Scientist: This site on the S4 domain-containing protein YaaA, from the Terrabacteria group, mixes greasy side chains with charges and backbone groups that need hydrogen-bond partners. How does a nanobody satisfy them together?

The target is MKKIFISTEYITLNQFLKMAGLINNGGQAKFWLLENEVIVDKKKEDRRGRKLYDQMIVKIGNQLYQIVKTDESR

The starting nanobody is EVQLVESGGGVVQPGRSLRLSCAASGFTFSSYAMHWVRQAPGKGLEWIGNIQPGGTTYYNPSLKSLVTISRDDSTNTLYLQMNSLRAEDTAIYYCAKNLGPDPLPIYSENNLYWGKGTLVTVSS

Structure prediction before any mutation:
């Protein structure tokens, strides 16, 4: 399971896809989601604006990702 | 040409501390977030943390109590202080630069320019 570290309350699915290296920019997300199945919290997700919060699990093919929020330090 | 050169790696006994350095050149160091990432033998990349322009740091929660990241913009040097080292901390440690100056929420291995790495071996 790969971890995706965020400093914000959430990231959108298009930001996630960019951070995971599956697309190069957010404009690619709509087309990419037509071609690829994404599972969020055990349900298919196709909205590029879906908010992904801390501890949520995203599955793409056989790869699992966990969203991990980290807070700023000094 | 951007260059990132890590140093300070080597063999160290468990329980000891070690400070790694990263000498940066070829870009305006003070304008970019800088990262430390490690890869243990046979394992995937593990993000350690980053330091933003202006000095705010973010850490992998699992490592937060064991590491400190700092930067010296006057010497273009990034540092990683590691304490109470364990055998499981044996890894290649990489310095990395964000590709753009815009802050991303945090870590993406595809948005980094990577250094050469320095090997740290923790062995009794």
């Amino acid at each position: 399971m790969k971890k995706i570290f965020i400093s914000t309350e959430y990231i959108t699915l298009n930001q996630f896809l960019k951070m995971a290296g599956l697309i190069n920019n957010g404009g690619q997300a709509k087309f990419w989601l037509l071609e690829n199945e994404v599972i969020v919290d055990k349900k298919k997700e196709d909205r590029r604006g879906r908010k992904l919060y801390d501890q949520m699990i995203v599955k793409i093919g056989n790869q699992l990702y966990q969203i991990v929020k980290t807070d700023e330090s000094r | 040409e951007v260059q990132l050169v890590e140093s300070g790696g080597g063999v160290v006994q468990p329980g000891r501390s070690l400070r790694l350095s990263c000498a940066a050149s070829g870009f305006t160091f003070s304008s970019y977030a800088m990262h430390w990432v490690r890869q243990a033998p046979g394992k995937g990349l593990e993000w350690i943390g980053n330091i933003q322009p202006g000095g705010t740091t973010y850490y992998n929660p699992s490592l937060k109590s064991l590491v400190t990241i700092s930067r010296d913009d006057s010497t273009n040097t990034l540092y990683l202080q590691m304490n109470s080292l364990r055998a499981e901390d044996t890894a290649i440690y990489y310095c990395a630069k964000n590709l753009g100056p815009d802050p991303l929420p945090i870590y993406s291995e595809n948005n980094l320019y990577w250094g050469k790495g320095t090997l740290v071996t923790v062995s009794s």

Colleague: All structures and binding effects here are computed, not measured. Numbering runs sequentially along each chain, without an antibody scheme. Each step makes replacements in the incumbent, the best design so far.

Scientist: Binder Y58 in CDR2 lies against target S7, T70, D71 and E72. In CDR3, P105 grazes target I6 and S7, and N110 meets target G21. Would Y58R+P105N+N110V likely compromise the binder's hold?

Colleague: Yes, likely so, and the starting design stays. No reliable pose emerges, and the blame cannot be divided among the replacements.

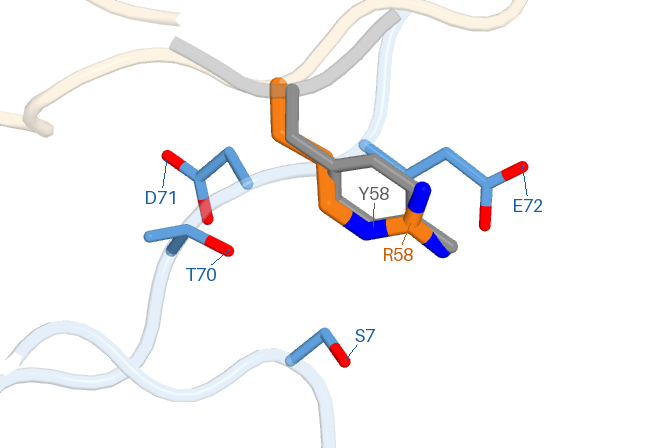
Y58R near target S7, T70, D71 and E72, with the old side chain gray, the new orange and target residues blue. These views use one predicted model apiece and draw its polar contacts as dashes; some don't hold up in repeat predictions, and the text doesn't count them.

Scientist: In CDR3, Y107 rests on target F5, and N110 on target G21. Is Y107F+N110T predicted to bind worse?

Colleague: Yes, worse, by prediction. The pose is uncertain, so either the lost hydroxyl or the lost amide could matter.

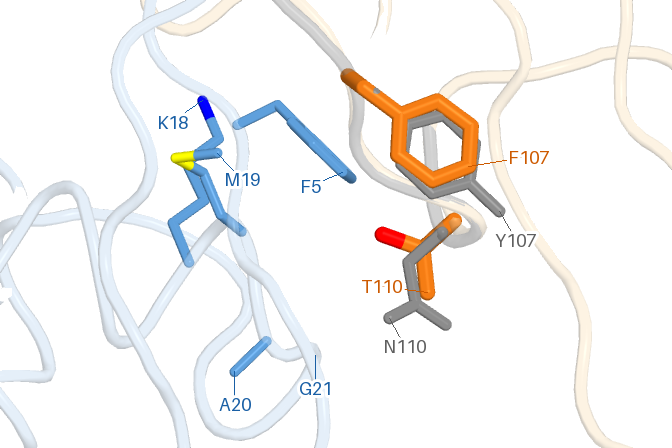
Y107F+N110T near target F5, M19 and G21.

Scientist: T57 in CDR2 makes two hydrogen bonds to target S73, one purely between backbones. Would T57I be expected to raise or lower binding?

Colleague: Raise it, most likely, making this the incumbent. Isoleucine keeps the backbone bond and trades the other for packing. Binder Y59 shifts its backbone bond from target T70 to D71, so the segment may sit better along the target's tail.

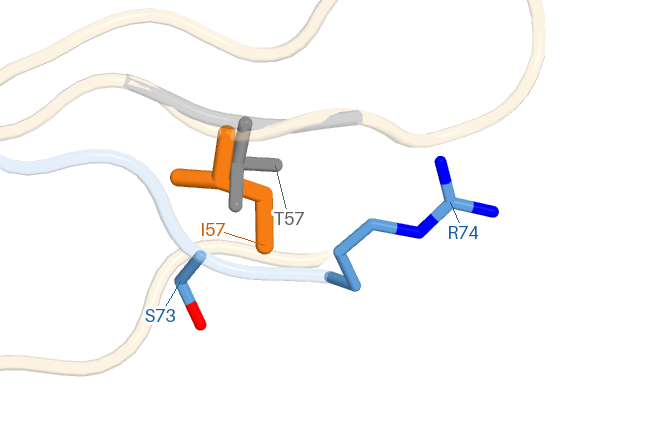
T57I beside target S73 and R74.

Scientist: Binder G54 has no lasting contact, while I57 lies on target S73. Might G54S+I57T be expected to bind more poorly?

Colleague: Yes, poorer binding is expected. S54 finds no partner, and the bond from Y59 returns to target T70. Undoing the isoleucine is the likely cause.

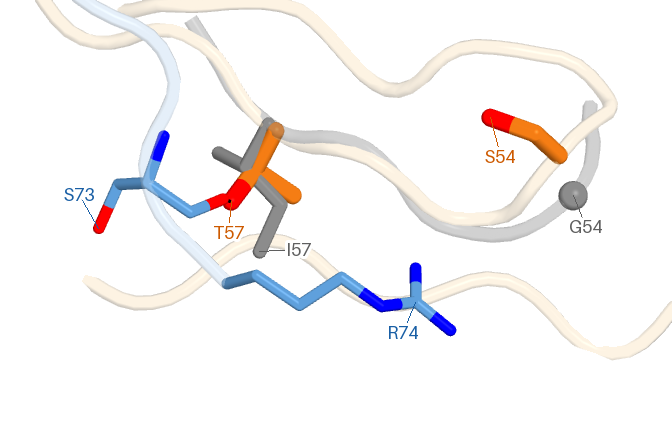
G54S+I57T near target S73 and R74.

Scientist: Binder Y59 pairs backbones with target D71 and leans on target S73. Would Y59A likely loosen the hold?

Colleague: Yes, it probably would. Alanine bonds through its backbone to target T70 but loses the S73 packing, suggesting that the ring helps secure the tail.

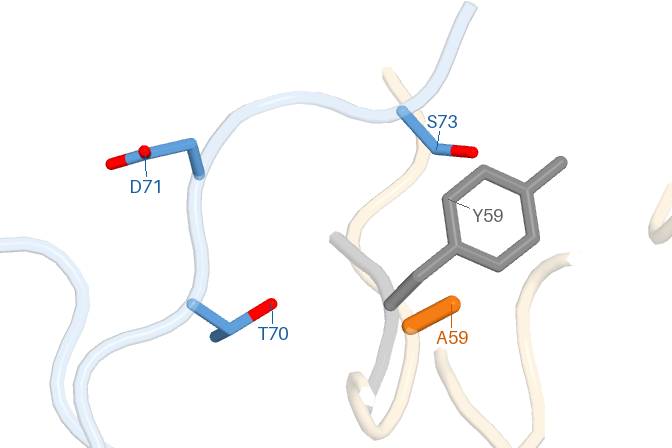
Y59A near target T70, D71 and S73.

Scientist: I106 in CDR3 only brushes target F5 and M19. Is I106F predicted to bind worse?

Colleague: No, about equally in the prediction, so it is not kept. The ring reaches target I6 and M19, and binder P105 gains hydrogen bonds to target S7, but these additions bring no evident benefit.

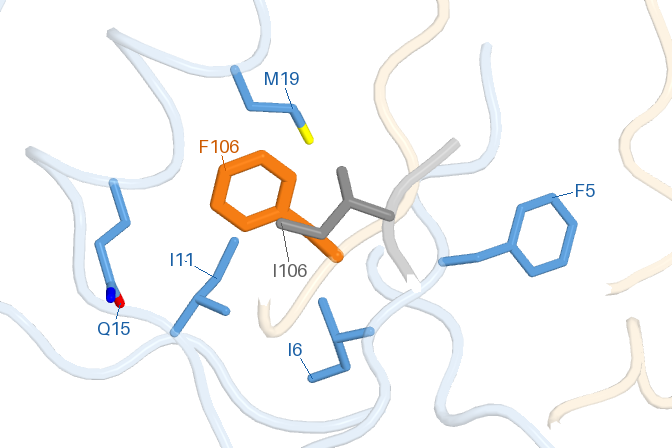
I106F among target F5, I6 and M19.

Scientist: Neither G100 nor L104 in CDR3 touches the target steadily. Relative to the incumbent, would G100N+L104F be expected to raise or lower binding?

Colleague: Raise it, most likely, and both replacements carry forward. Neither new residue makes a stable contact, so the interface leaves this gain unexplained.

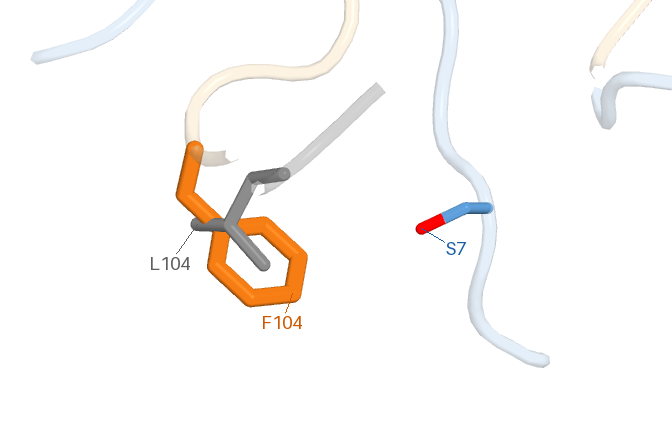
L104F near target S7.

Scientist: N111 in CDR3 also lacks a steady partner. Might N111G be expected to bind more poorly?

Colleague: Yes, poorer binding is expected, although binder F104 now reaches target Q15. Glycine makes no contact itself; its flexibility may be costly in this version of the loop.

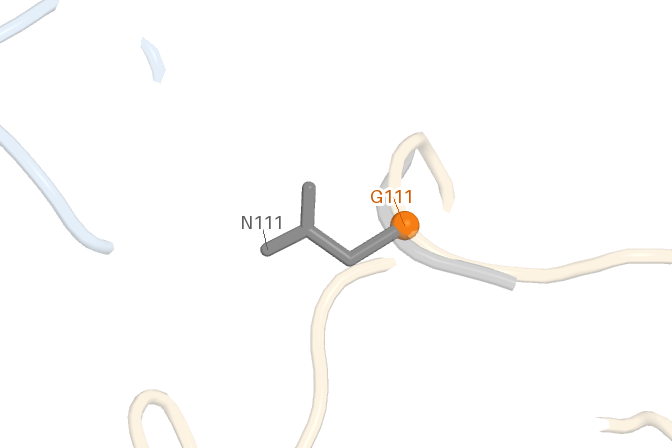
N111G, with no target residue close enough to draw.

Scientist: Binder I57 and Y59 pair backbones with target S73 and D71, while Y58 covers target S7, T70 and E72. Would I57H+Y58H+Y59N likely compromise the hold?

Colleague: Yes, that is likely. The backbone bonds survive and H58 hydrogen-bonds to target T70, but packing on target S7, T70 and S73 disappears. More polar side chains seem a poor exchange here.

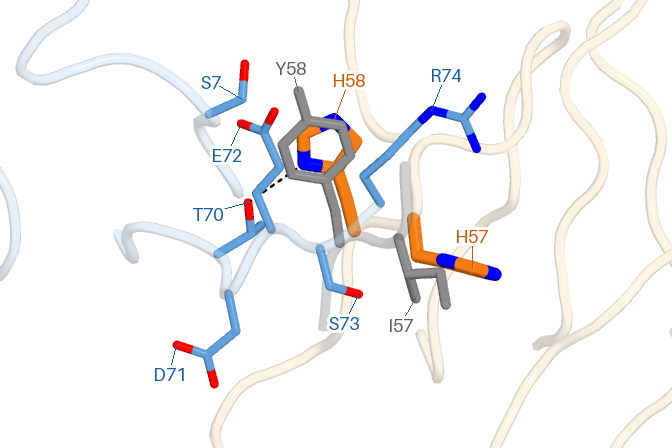
I57H+Y58H near target S7, T70, E72 and S73.

Scientist: Y58K alone removes the binder ring that covers target S7, T70 and E72. Is it predicted to bind worse?

Colleague: Yes, far worse by prediction, with no dependable pose. A flexible, charged chain probably cannot replace a flat aromatic face, even near acidic residues.

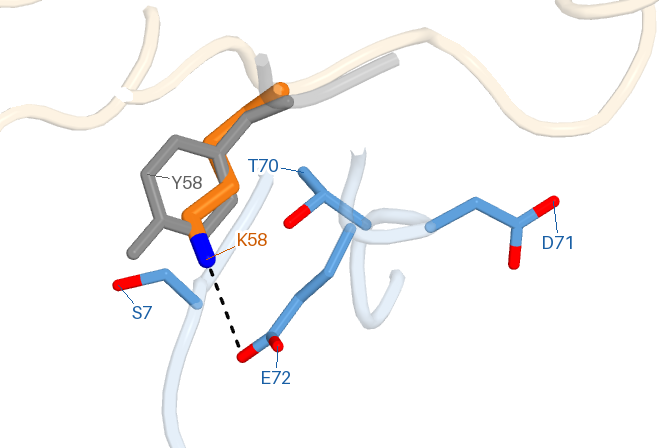
Y58K near target S7, T70, D71 and E72.

Scientist: F29 in CDR1 has no regular contact, and I57 sits against target S73. Would F29I+I57T be expected to raise or lower binding?

Colleague: Lower it, most likely. I29 stays off the target, and threonine again swaps packing for a hydrogen bond. Both reversions point toward isoleucine, though neither isolates it.

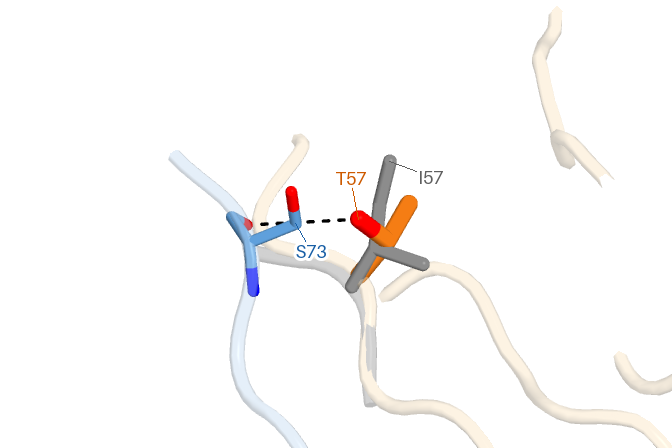
I57T beside target S73.

Scientist: Binder G54 and G55 skim target R74, G55 also skims S73, and Y107 rests on target F5. Might G54K+G55S+Y107G be expected to bind more poorly?

Colleague: Yes, much poorer binding is expected. K54 and S55 hold nothing, and G107 merely grazes target K3 and F5. Losing the aromatic contact is a plausible cause, though the CDR2 glycines may matter too.

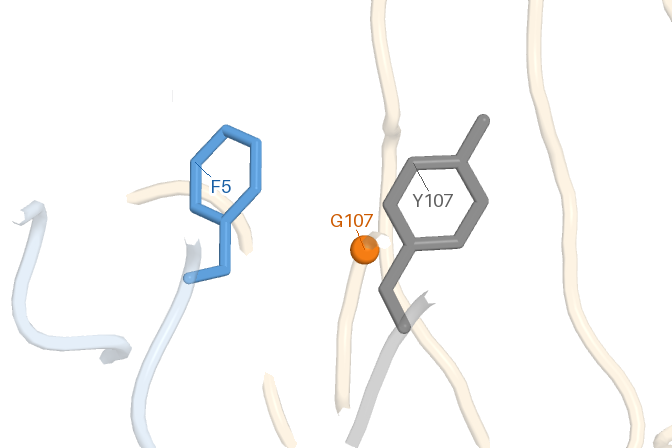
Y107G beside target F5.

Scientist: Neither Q52 in CDR2 nor F104 in CDR3 has a persistent contact. Would Q52L+F104P likely compromise the hold?

Colleague: Yes, probably severely. No trustworthy pose is available to explain it, though either replacement might distort its loop.

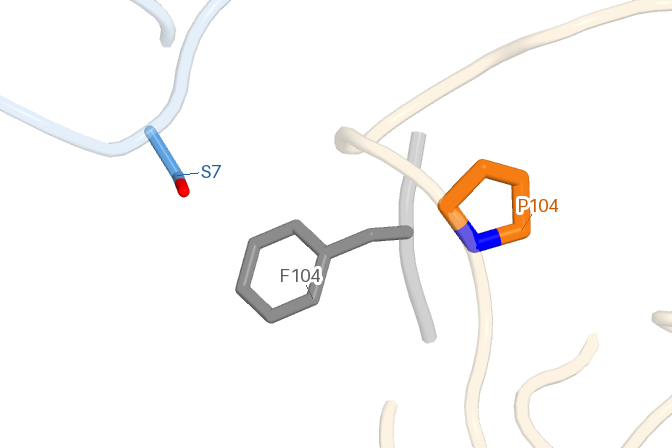
F104P near target S7.

Scientist: Binder G54 brushes target R74, and Y58 still covers target S7, T70 and E72. Is G54T+Y58F predicted to bind worse?

Colleague: No, about equally as modelled, and the incumbent stays. T54 has no firm contact, while F58 keeps the same packing, suggesting that the hydroxyl is dispensable.

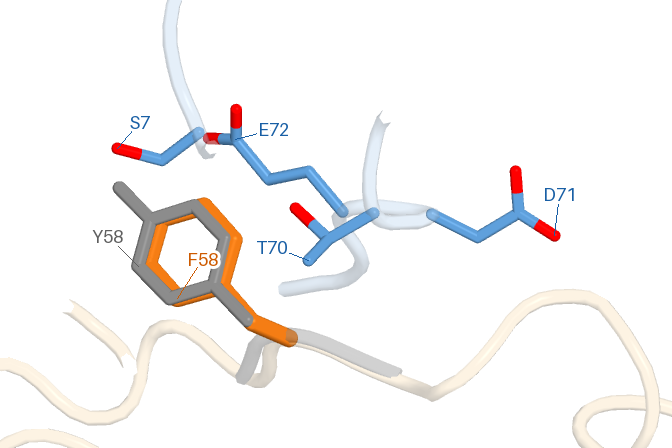
Y58F near target S7, T70 and E72.

Scientist: Binder P105 now touches target M19, while F29 and N111 have no steady partners. Would F29I+P105V+N111G be expected to raise or lower binding?

Colleague: Raise it, most likely, and all three enter the incumbent. The pose shifts, and V105 contacts target I11 as well as M19. Valine may suit that hydrophobic patch, but its effect is not isolated. N111G was unfavorable alone, so either its companions outweigh it or the context changes its effect.

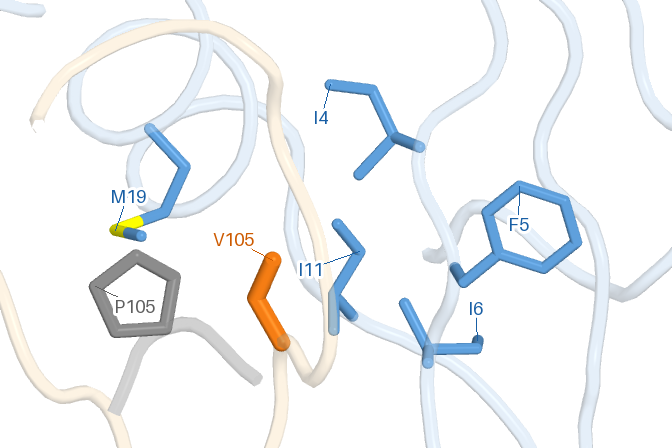
P105V among target I6, I11 and M19.

Scientist: Binder P103 lightly touches target S7, and V105 sits on target I11 and M19. Might P103G+V105I be expected to bind more poorly?

Colleague: Yes, far poorer binding is expected. I105 keeps M19 but loses I11, and binder D102 and N110 lose packing too. The larger side chain may fit badly, or glycine may slacken the loop.

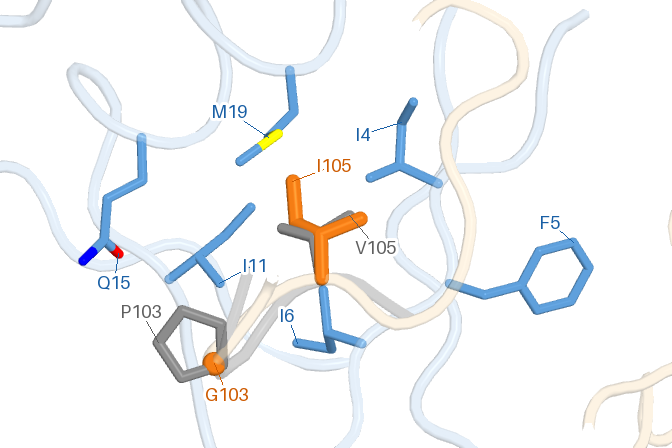
P103G+V105I near target I6, I11 and M19.

Scientist: Binder Y59 now bonds to target T70 and leans on S73, while D102 in CDR3 meets target M19. Would Y59N+D102E likely compromise the hold?

Colleague: Yes, likely by a lot. N59 hydrogen-bonds to target S73 and E102 forms a salt bridge with target K18, but binder F104 loses a bond to target S7. The new polar contacts apparently fail to repay that loss and the missing ring.

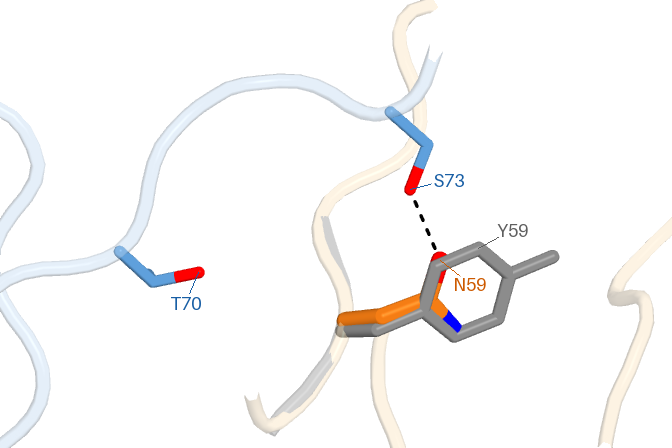
Y59N near target T70 and S73.

Scientist: Binder Y58 spans target S7, T70, D71 and E72. Is Y58Q expected to bind worse?

Colleague: Yes, worse, the prediction says. The pose moves, and glutamine touches only target T70, adding a hydrogen bond there. Broad coverage by a ring again seems more valuable.

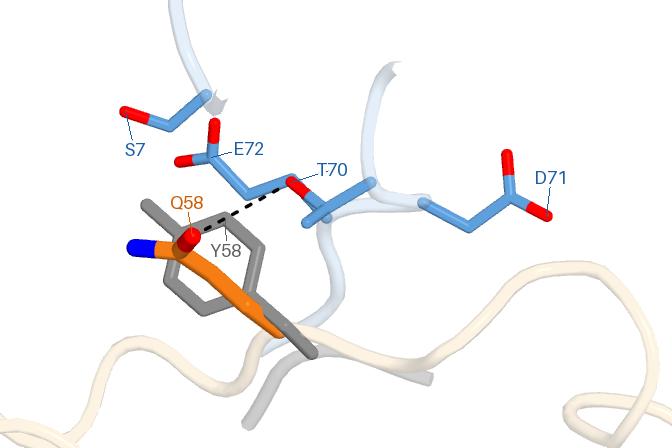
Y58Q near target S7, T70, D71 and E72.

Scientist: In the incumbent, F104 bonds through its backbone to target S7 and lies against target T8 and Q15. Would F104P be expected to raise or lower binding?

Colleague: Lower it, most likely, and sharply. Proline keeps the S7 bonds and T8 contact but trades target Q15 for I11, while binder N100 and I106 lose packing. The loop may need the larger ring or may tolerate proline's rigidity poorly.

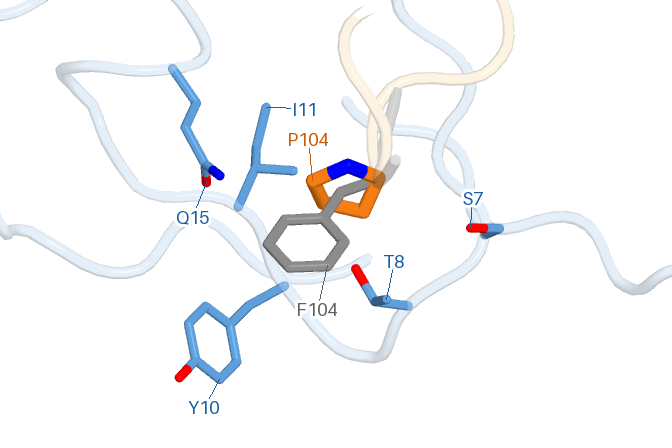
F104P near target S7, T8, I11 and Q15.

Scientist: Which design is best overall?

Colleague: The one carrying F29I+T57I+G100N+L104F+P105V+N111G, predicted to bind far better than the start, with a confidently modelled interface.

Its sequence is EVQLVESGGGVVQPGRSLRLSCAASGFTISSYAMHWVRQAPGKGLEWIGNIQPGGTIYYNPSLKSLVTISRDDSTNTLYLQMNSLRAEDTAIYYCAKNLNPDPFVIYSENGLYWGKGTLVTVSS

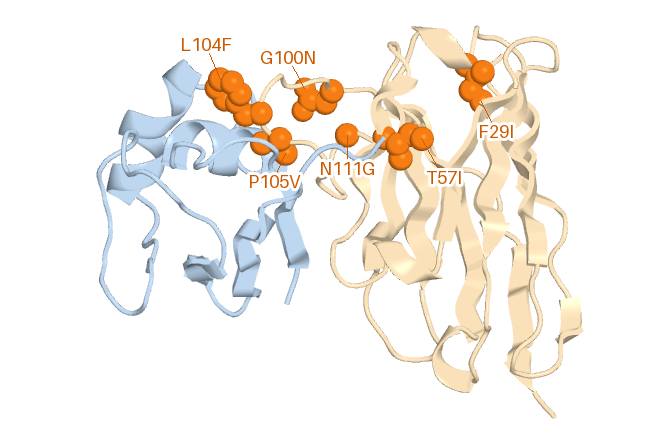
The final complex, with the target pale blue, the binder pale orange and changed side chains as orange spheres.

Scientist: So what does this target want from a binder?

Colleague: The predictions favor backbone pairing supported by nonpolar packing. Along the target's tail, T70 to S73, they favor isoleucine at binder position 57, tyrosine or phenylalanine at 58, and tyrosine at 59.

In CDR3, they favor a loop with aromatic F104 against target T8 and Q15, and compact, hydrophobic V105 on target I11 and M19. Binder I106 and Y107 pair backbones with target F5, which Y107 and framework W47, N60 and P61 also pack against. Binder E109 adds a salt bridge to target K2, though its worth is untested.

They argue against giving up the rings at binder 58 and 59 for small, polar or charged groups, against proline at 104 and, less certainly, against glycine at 103 or 107. An extra hydrogen bond or salt bridge is not expected to make up for lost packing here.